Editing a nanobody against a bacterial dihydroorotate dehydrogenase

Our target, a bacterial protein annotated as dihydroorotate dehydrogenase, has this sequence: MDAEIRLVYVTTPDPDIARAIARDVVAGGLAACANILPGMESLYRWLGKLAQAAETVLILKCRAAGFAALAARVKALHPYDVPCIIALPVSDGTPDYLNWLVRESAGVAMPVDEETM

Our starting binder is this nanobody: EVQLVESGGGLVQPGRSLTLSCAASGFSIRYYNVGWYRQAPGKQRELVAAINVDTTAYADSVKGRFTISRDNAKNSIYLQMNSLRPEDTALYYCAATKGPYSTDFKYWGQGTQVTVSS

Computed backbone of the complex, before any changes:
């Protein structure tokens, strides 16, 4: 059975939060990579009003089988009570890139550099 | 641990002003949904005012008289209550939830009593 891939869409209050989450989940091998897009504007319904916030988009890519663990870790690090964490199936991609995604999202944490500690 | 502590309640004459304060700890209020609710004896608790990031909402009965605000540096939420009426008598609660995407407040203070007596 071929591994299925997920594109995970996360919104955060600012790029510093997105970077902190990205660093943790990529270093932990829960996501193969992260894309951080600052300068996003959210419009949403709230108490019968159209509310607005400046936010950051964090995109993560992972195995389908790893999504639950990734989402749990993102939620644990996220400052919101109800964070946006949703997944889209990746229906196709270039084989070398998809193979790389599978390899690098196996949940294998990066070694800690003891000299930087 | 998220905690909300209200202060500033008291007994006032009709037409006077009060400022309620709510000190938050255990989280930053900058991007949170925060608000004030009140409950009079024998009545259901009702929303008075709320802030979602920069968007404010007010109950019709307080529009033009009450102003909600926050001071992110002090991690505090305020309710300025002007032109107070006997009908404003209630226990006032500070409420919050972390982040903008909910109308279900998860964190509540103990309340501070406001009594407007003629």
């Amino acid at each position: 059975m071929d591994a299925e891939i997920r594109l995970v869409y996360v919104t955060t209050p600012d790029p510093d939060i997105a970077r902190a989450i990205a660093r943790d989940v990529v270093a932990g091998g829960l996501a193969a990579c992260a894309n951080i897009l600052p300068g996003m504007e959210s419009l949403y319904r709230w108490l019968g009003k159209l509310a607005q916030a400046a936010e950051t988009v964090l995109i993560l890519k992972c195995r389908a089988a790893g999504f639950a663990a990734l989402a749990a870790r993102v939620k644990a690090l996220h400052p919101y009570d109800v964070p946006c964490i949703i997944a889209l199936p990746v229906s196709d991609g270039t084989p070398d890139y998809l193979n790389w995604l599978v390899r690098e999202s196996a949940g294998v944490a990066m070694p800690v550099d003891e000299e930087t500690m | 641990e998220v905690q909300l502590v209200e202060s500033g309640g008291g007994l006032v004459q009709p037409g006077r002003s009060l400022t309620l304060s709510c000190a938050a700890s255990g989280f930053s209020i900058r991007y949170y949904n925060v608000g004030w609710y009140r409950q009079a004896p024998g009545k259901q608790r009702e929303l008075v005012a709320a802030i979602n990031v920069d968007t404010t909402a007010y109950a019709d009965s307080v529009k033009g008289r009450f102003t909600i605000s926050r001071d992110n540096a002090k991690n505090s939420i305020y309710l300025q209550m002007n032109s107070l009426r006997p009908e404003d008598t209630a226990l006032y609660y500070c409420a919050a939830t972390k982040g903008p995407y909910s109308t279900d407040f998860k964190y509540w203070g103990q309340g501070t009593q406001v009594t407007v007596s003629s």

The site runs from the target's P13, across strands carrying Y44, W46 and E55, to a loop carrying P79, Y80 and D81. The binder's CDR2 sits against W46, while its CDR3 reaches Y44, Y80 and D81. Numbering is sequential along each chain, with no antibody scheme. Every structure and every effect on binding here is computed rather than measured.

We begin with N to L at position 52, T to E at 56 and P to W at 100. Introduced into the binder, they severely compromise predicted affinity. Originally, the binder's N52 hydrogen-bonds to target Y44, and its P100 rests against target Y44 and Y80. The mutant cannot be placed reliably, so its contacts offer no explanation.

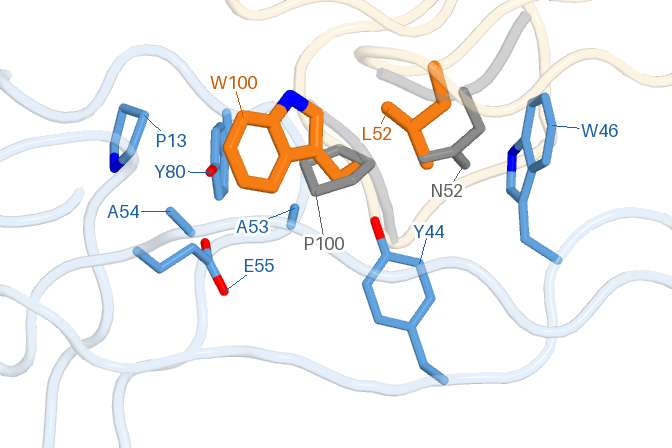
P to W at 100 and N to L at 52, with old side chains gray, new ones orange, and target residues, including Y44, W46 and Y80, blue. Dashes in these pictures mark polar contacts in a single prediction; the description keeps to bonds found in a majority of the models.

With Y to F at position 31, K to G at 98 and Y to I at 101, the binder is predicted to grip less tightly. Glycine keeps the backbone bonds to target D81 but gives up lysine's packing. Isoleucine touches target V82, losing tyrosine's contacts with Y44, Y80 and E55. These CDR3 losses may outweigh phenylalanine's broader contact in CDR1.

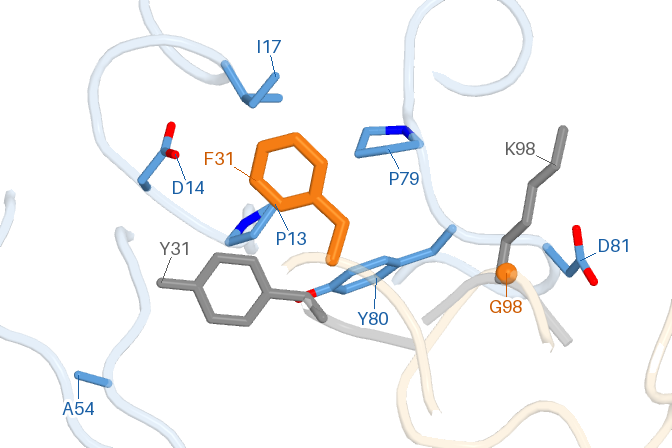
K to G at 98 and Y to F at 31, near target P13, Y80 and D81.

The modelled effect of N to Y at position 52, alone, is a reduction in binding. The ring still lies against target Y44 and W46, but the hydrogen bond to Y44 disappears, suggesting that packing cannot replace it.

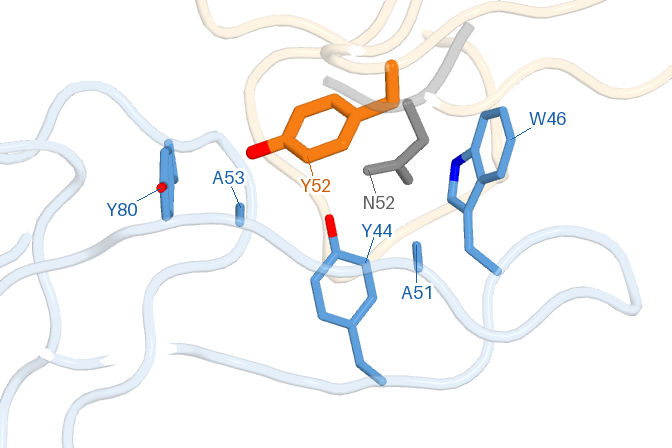
N to Y at 52, beside target Y44 and W46.

Next, N to F at position 52, T to K at 97 and S to V at 102 give a lower predicted affinity. Phenylalanine's side chain cannot hydrogen-bond to target Y44, and lysine drops threonine's bond to target D81. Valine's new packing on target D81 and V82 apparently does not compensate.

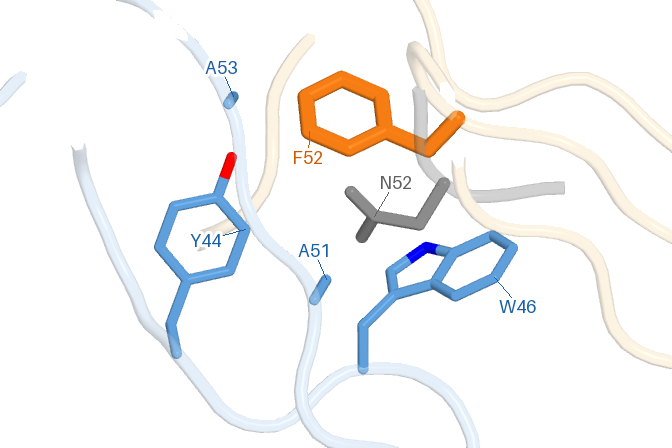
N to F at 52, beside target Y44 and W46.

The mutant with A to N at position 57, K to W at 98 and K to R at 106 is expected to hold the target less tightly. Tryptophan adds contact with target P79 and arginine forms a salt bridge with D81, while asparagine loses touch with K49. These contacts do not readily explain the decline.

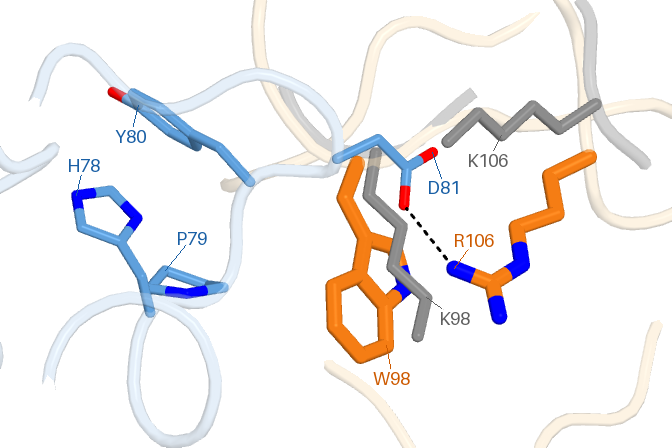
K to W at 98 and K to R at 106, near target P79, Y80 and D81.

For Y to R at position 32, A to N at 50 and G to V at 99, the computed effect is a large reduction in binding. The binder's small A50 originally sits against target W46, and its G99 grazes target Y80. Larger residues may crowd these spots, but no dependable pose emerges to check that.

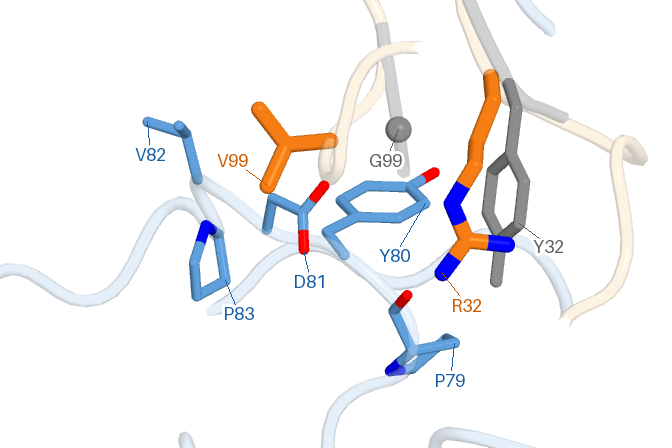
G to V at 99 and Y to R at 32, laid onto the earlier pose near target P79, Y80 and D81.

Introducing I to M at position 51, T to Y at 56 and K to N at 98 lowers predicted affinity sharply. The first two remain peripheral. Asparagine gains a bond to the backbone of target P79, but the binder's T97 and K106 lose contact with target D81. That hardly explains so large a drop.

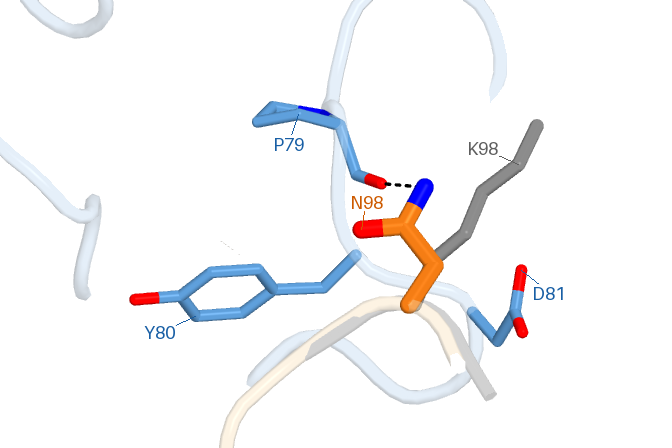
K to N at 98, beside target P79, Y80 and D81.

Carrying Y to L at position 31, Y to W at 101 and S to M at 102, the binder has a weaker predicted grip. All three gain contacts, yet tryptophan gives up tyrosine's hydrogen bond to target E55. Extra packing may be a poor trade for a partner to that carboxylate.

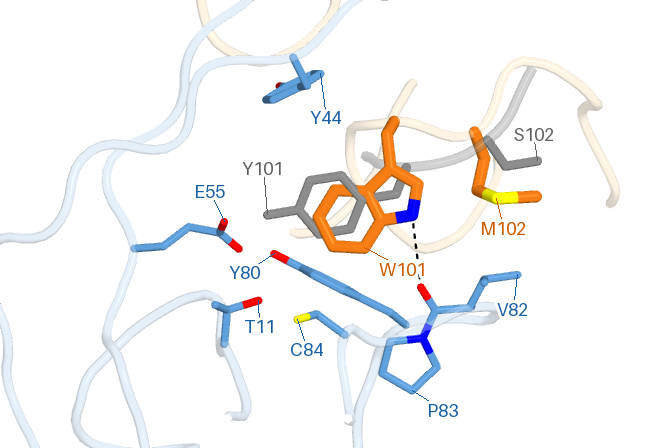
Y to W at 101 and S to M at 102, near target Y44, E55 and V82.

The predicted effect of V to N at position 53, A to V at 57 and K to R at 98 is roughly neutral. Asparagine trades packing on target A53 for a bond to the backbone of Q52, valine loses target L47, and arginine reaches target P79. Gains and losses may cancel, and the starting nanobody remains the best design so far.

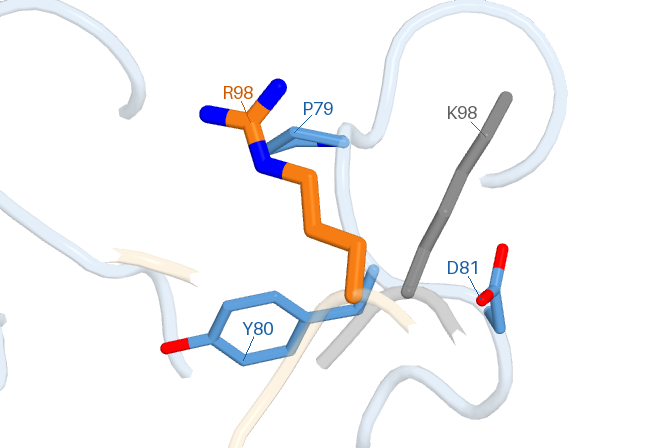
K to R at 98, beside target P79, Y80 and D81.

Introduced alone, P to W at position 100 improves predicted affinity. Where proline touches target Y44 and Y80, the broad indole spans P13, A53, E55 and Y80, plausibly covering surface that proline cannot reach. This suggests that the first mutant suffers from its other edits, or from the combination. We carry W100 forward.

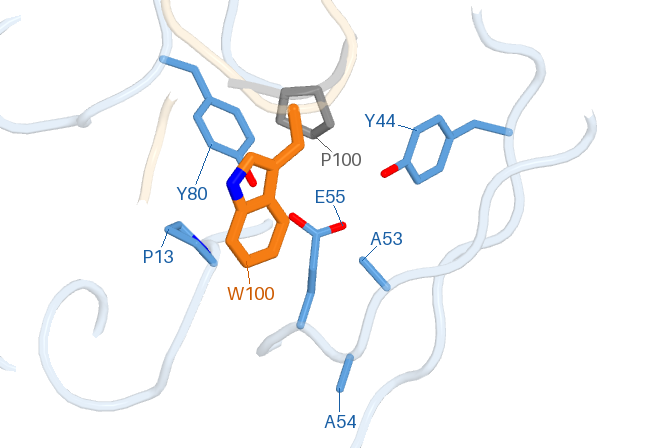
P to W at 100, among target P13, A53, E55 and Y80.

On that background, the mutant with A to I at position 50, V to D at 53 and K to Y at 98 is predicted to grip far less tightly. The old residues touch target W46, A53 and the D81 loop, respectively. With no trustworthy new pose, crowding at W46 or an ill-placed charge by A53 is only a guess.

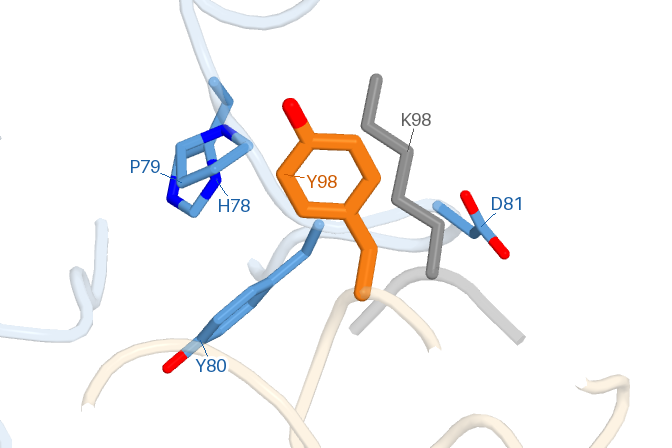
K to Y at 98, near target P79, Y80 and D81.

Judged against the best design so far, N to F at position 33, W to I at 100 and Y to L at 101 greatly reduce computed binding. Phenylalanine keeps contact with target W46, but isoleucine loses the reach to P13, A53 and E55. Leucine touches only target V82, with no hydroxyl to bond to S42 and E55.

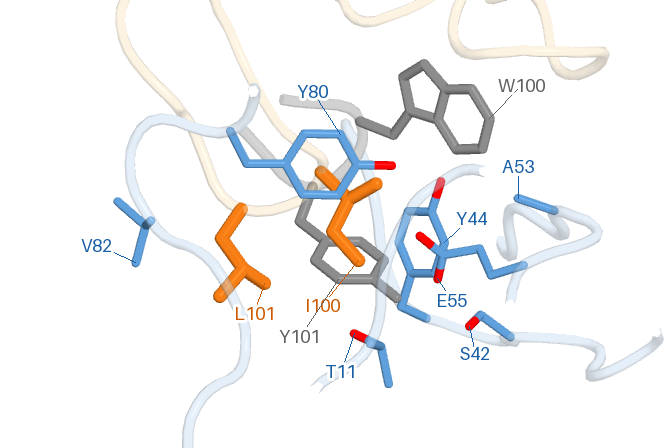
W to I at 100 and Y to L at 101, near target Y44, E55 and Y80.

Together, N to S at position 52, G to E at 99 and S to T at 102 leave predicted affinity much reduced. Serine keeps the hydrogen bond to target Y44, though not the packing there. Glutamate brings negative charge close to target D81, and the binder's W100 loses target P13. Repulsion is one plausible contributor.

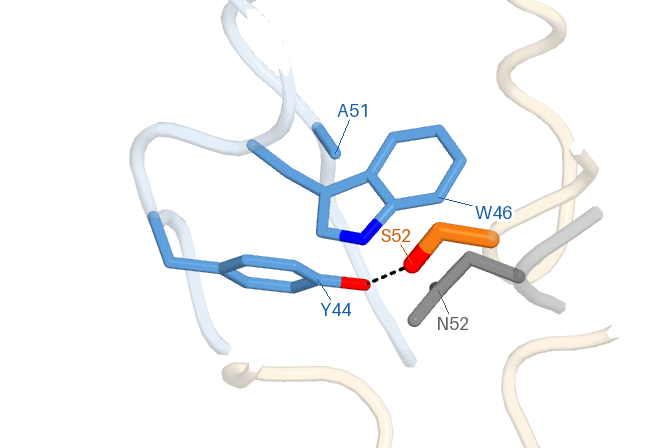
N to S at 52, beside target Y44 and W46.

The form with K to V at position 98, Y to L at 101 and S to R at 102 has a far looser modelled grip. Each position loses hydrogen bonding to the target: 98 to the backbone of D81, 101 to S42 and E55, and 102 to W46. Any of these losses could matter.

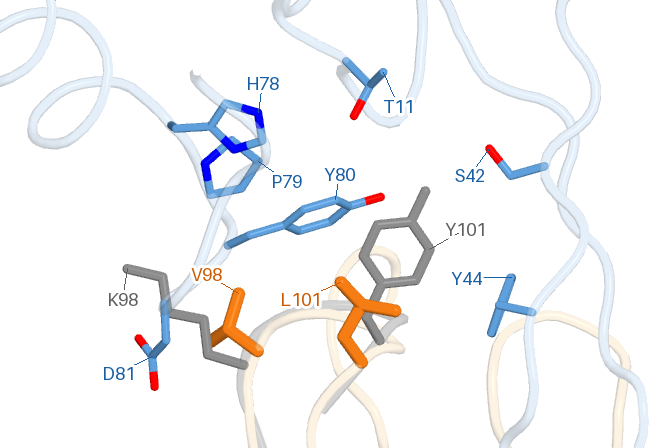
K to V at 98 and Y to L at 101, near target Y44, Y80 and D81.

The predicted effect of N to A at position 33, D to N at 54 and K to R at 98 is an improvement in binding. Alanine still touches target W46, and asparagine gains a bond to the backbone of Q52. Arginine, rich in hydrogen-bond donors, engages the backbone of target H78 and P79 and forms a salt bridge with D81. We cannot divide the credit, and all three go forward.

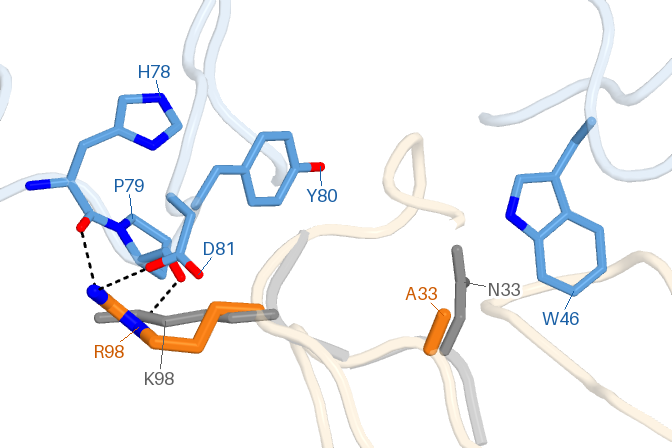
K to R at 98 and N to A at 33, near target W46, H78, P79 and D81.

Added to that design, A to V at position 57, T to A at 97 and Y to R at 101 improve predicted affinity. Valine extends contact from target L47 to W46 and K49, while position 97 has no steady contact before or after. Arginine keeps tyrosine's packing on target Y44 and Y80 and forms a salt bridge with E55. These gains may outweigh the lost bridge between binder R98 and target D81. We keep all three.

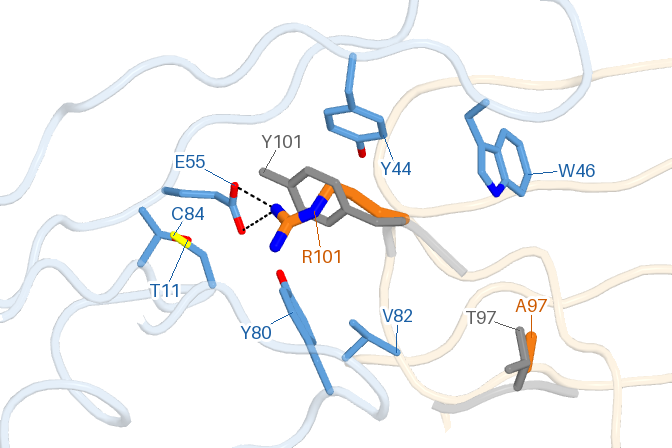
Y to R at 101 and T to A at 97, with target Y44, E55 and Y80.

That mutant is the best overall, with far stronger predicted binding than the start. It carries A33, N54, V57, A97, R98, W100 and R101, and reads: EVQLVESGGGLVQPGRSLTLSCAASGFSIRYYAVGWYRQAPGKQRELVAAINVNTTVYADSVKGRFTISRDNAKNSIYLQMNSLRPEDTALYYCAAARGWRSTDFKYWGQGTQVTVSS

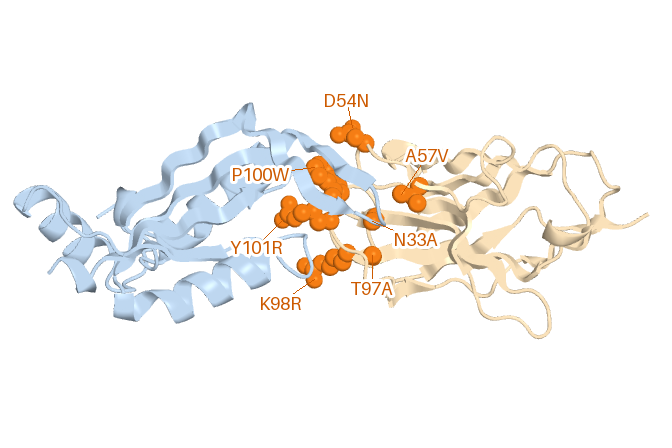
The final complex, with the target pale blue, the binder pale orange and side chains that differ from the start as orange spheres.

So what does this target want? In CDR3, the predictions favor a broad aromatic at 100, the only gain traced to a single edit. At 101 they favor arginine or tyrosine, which lie against target Y44 and Y80 while offering E55 a polar partner. At 98 they favor a long, positive side chain, with the backbone bonded to target D81. Around target W46, they favor compact residues at binder positions 33, 50 and 57, and asparagine at 52 to bond with target Y44.

They disfavor hydrophobic replacements at 52, aliphatic residues at 101, and enlarging the binder's A50 or G99, including with an acid beside target D81. Most of those warnings come from combined edits, so they remain inferences.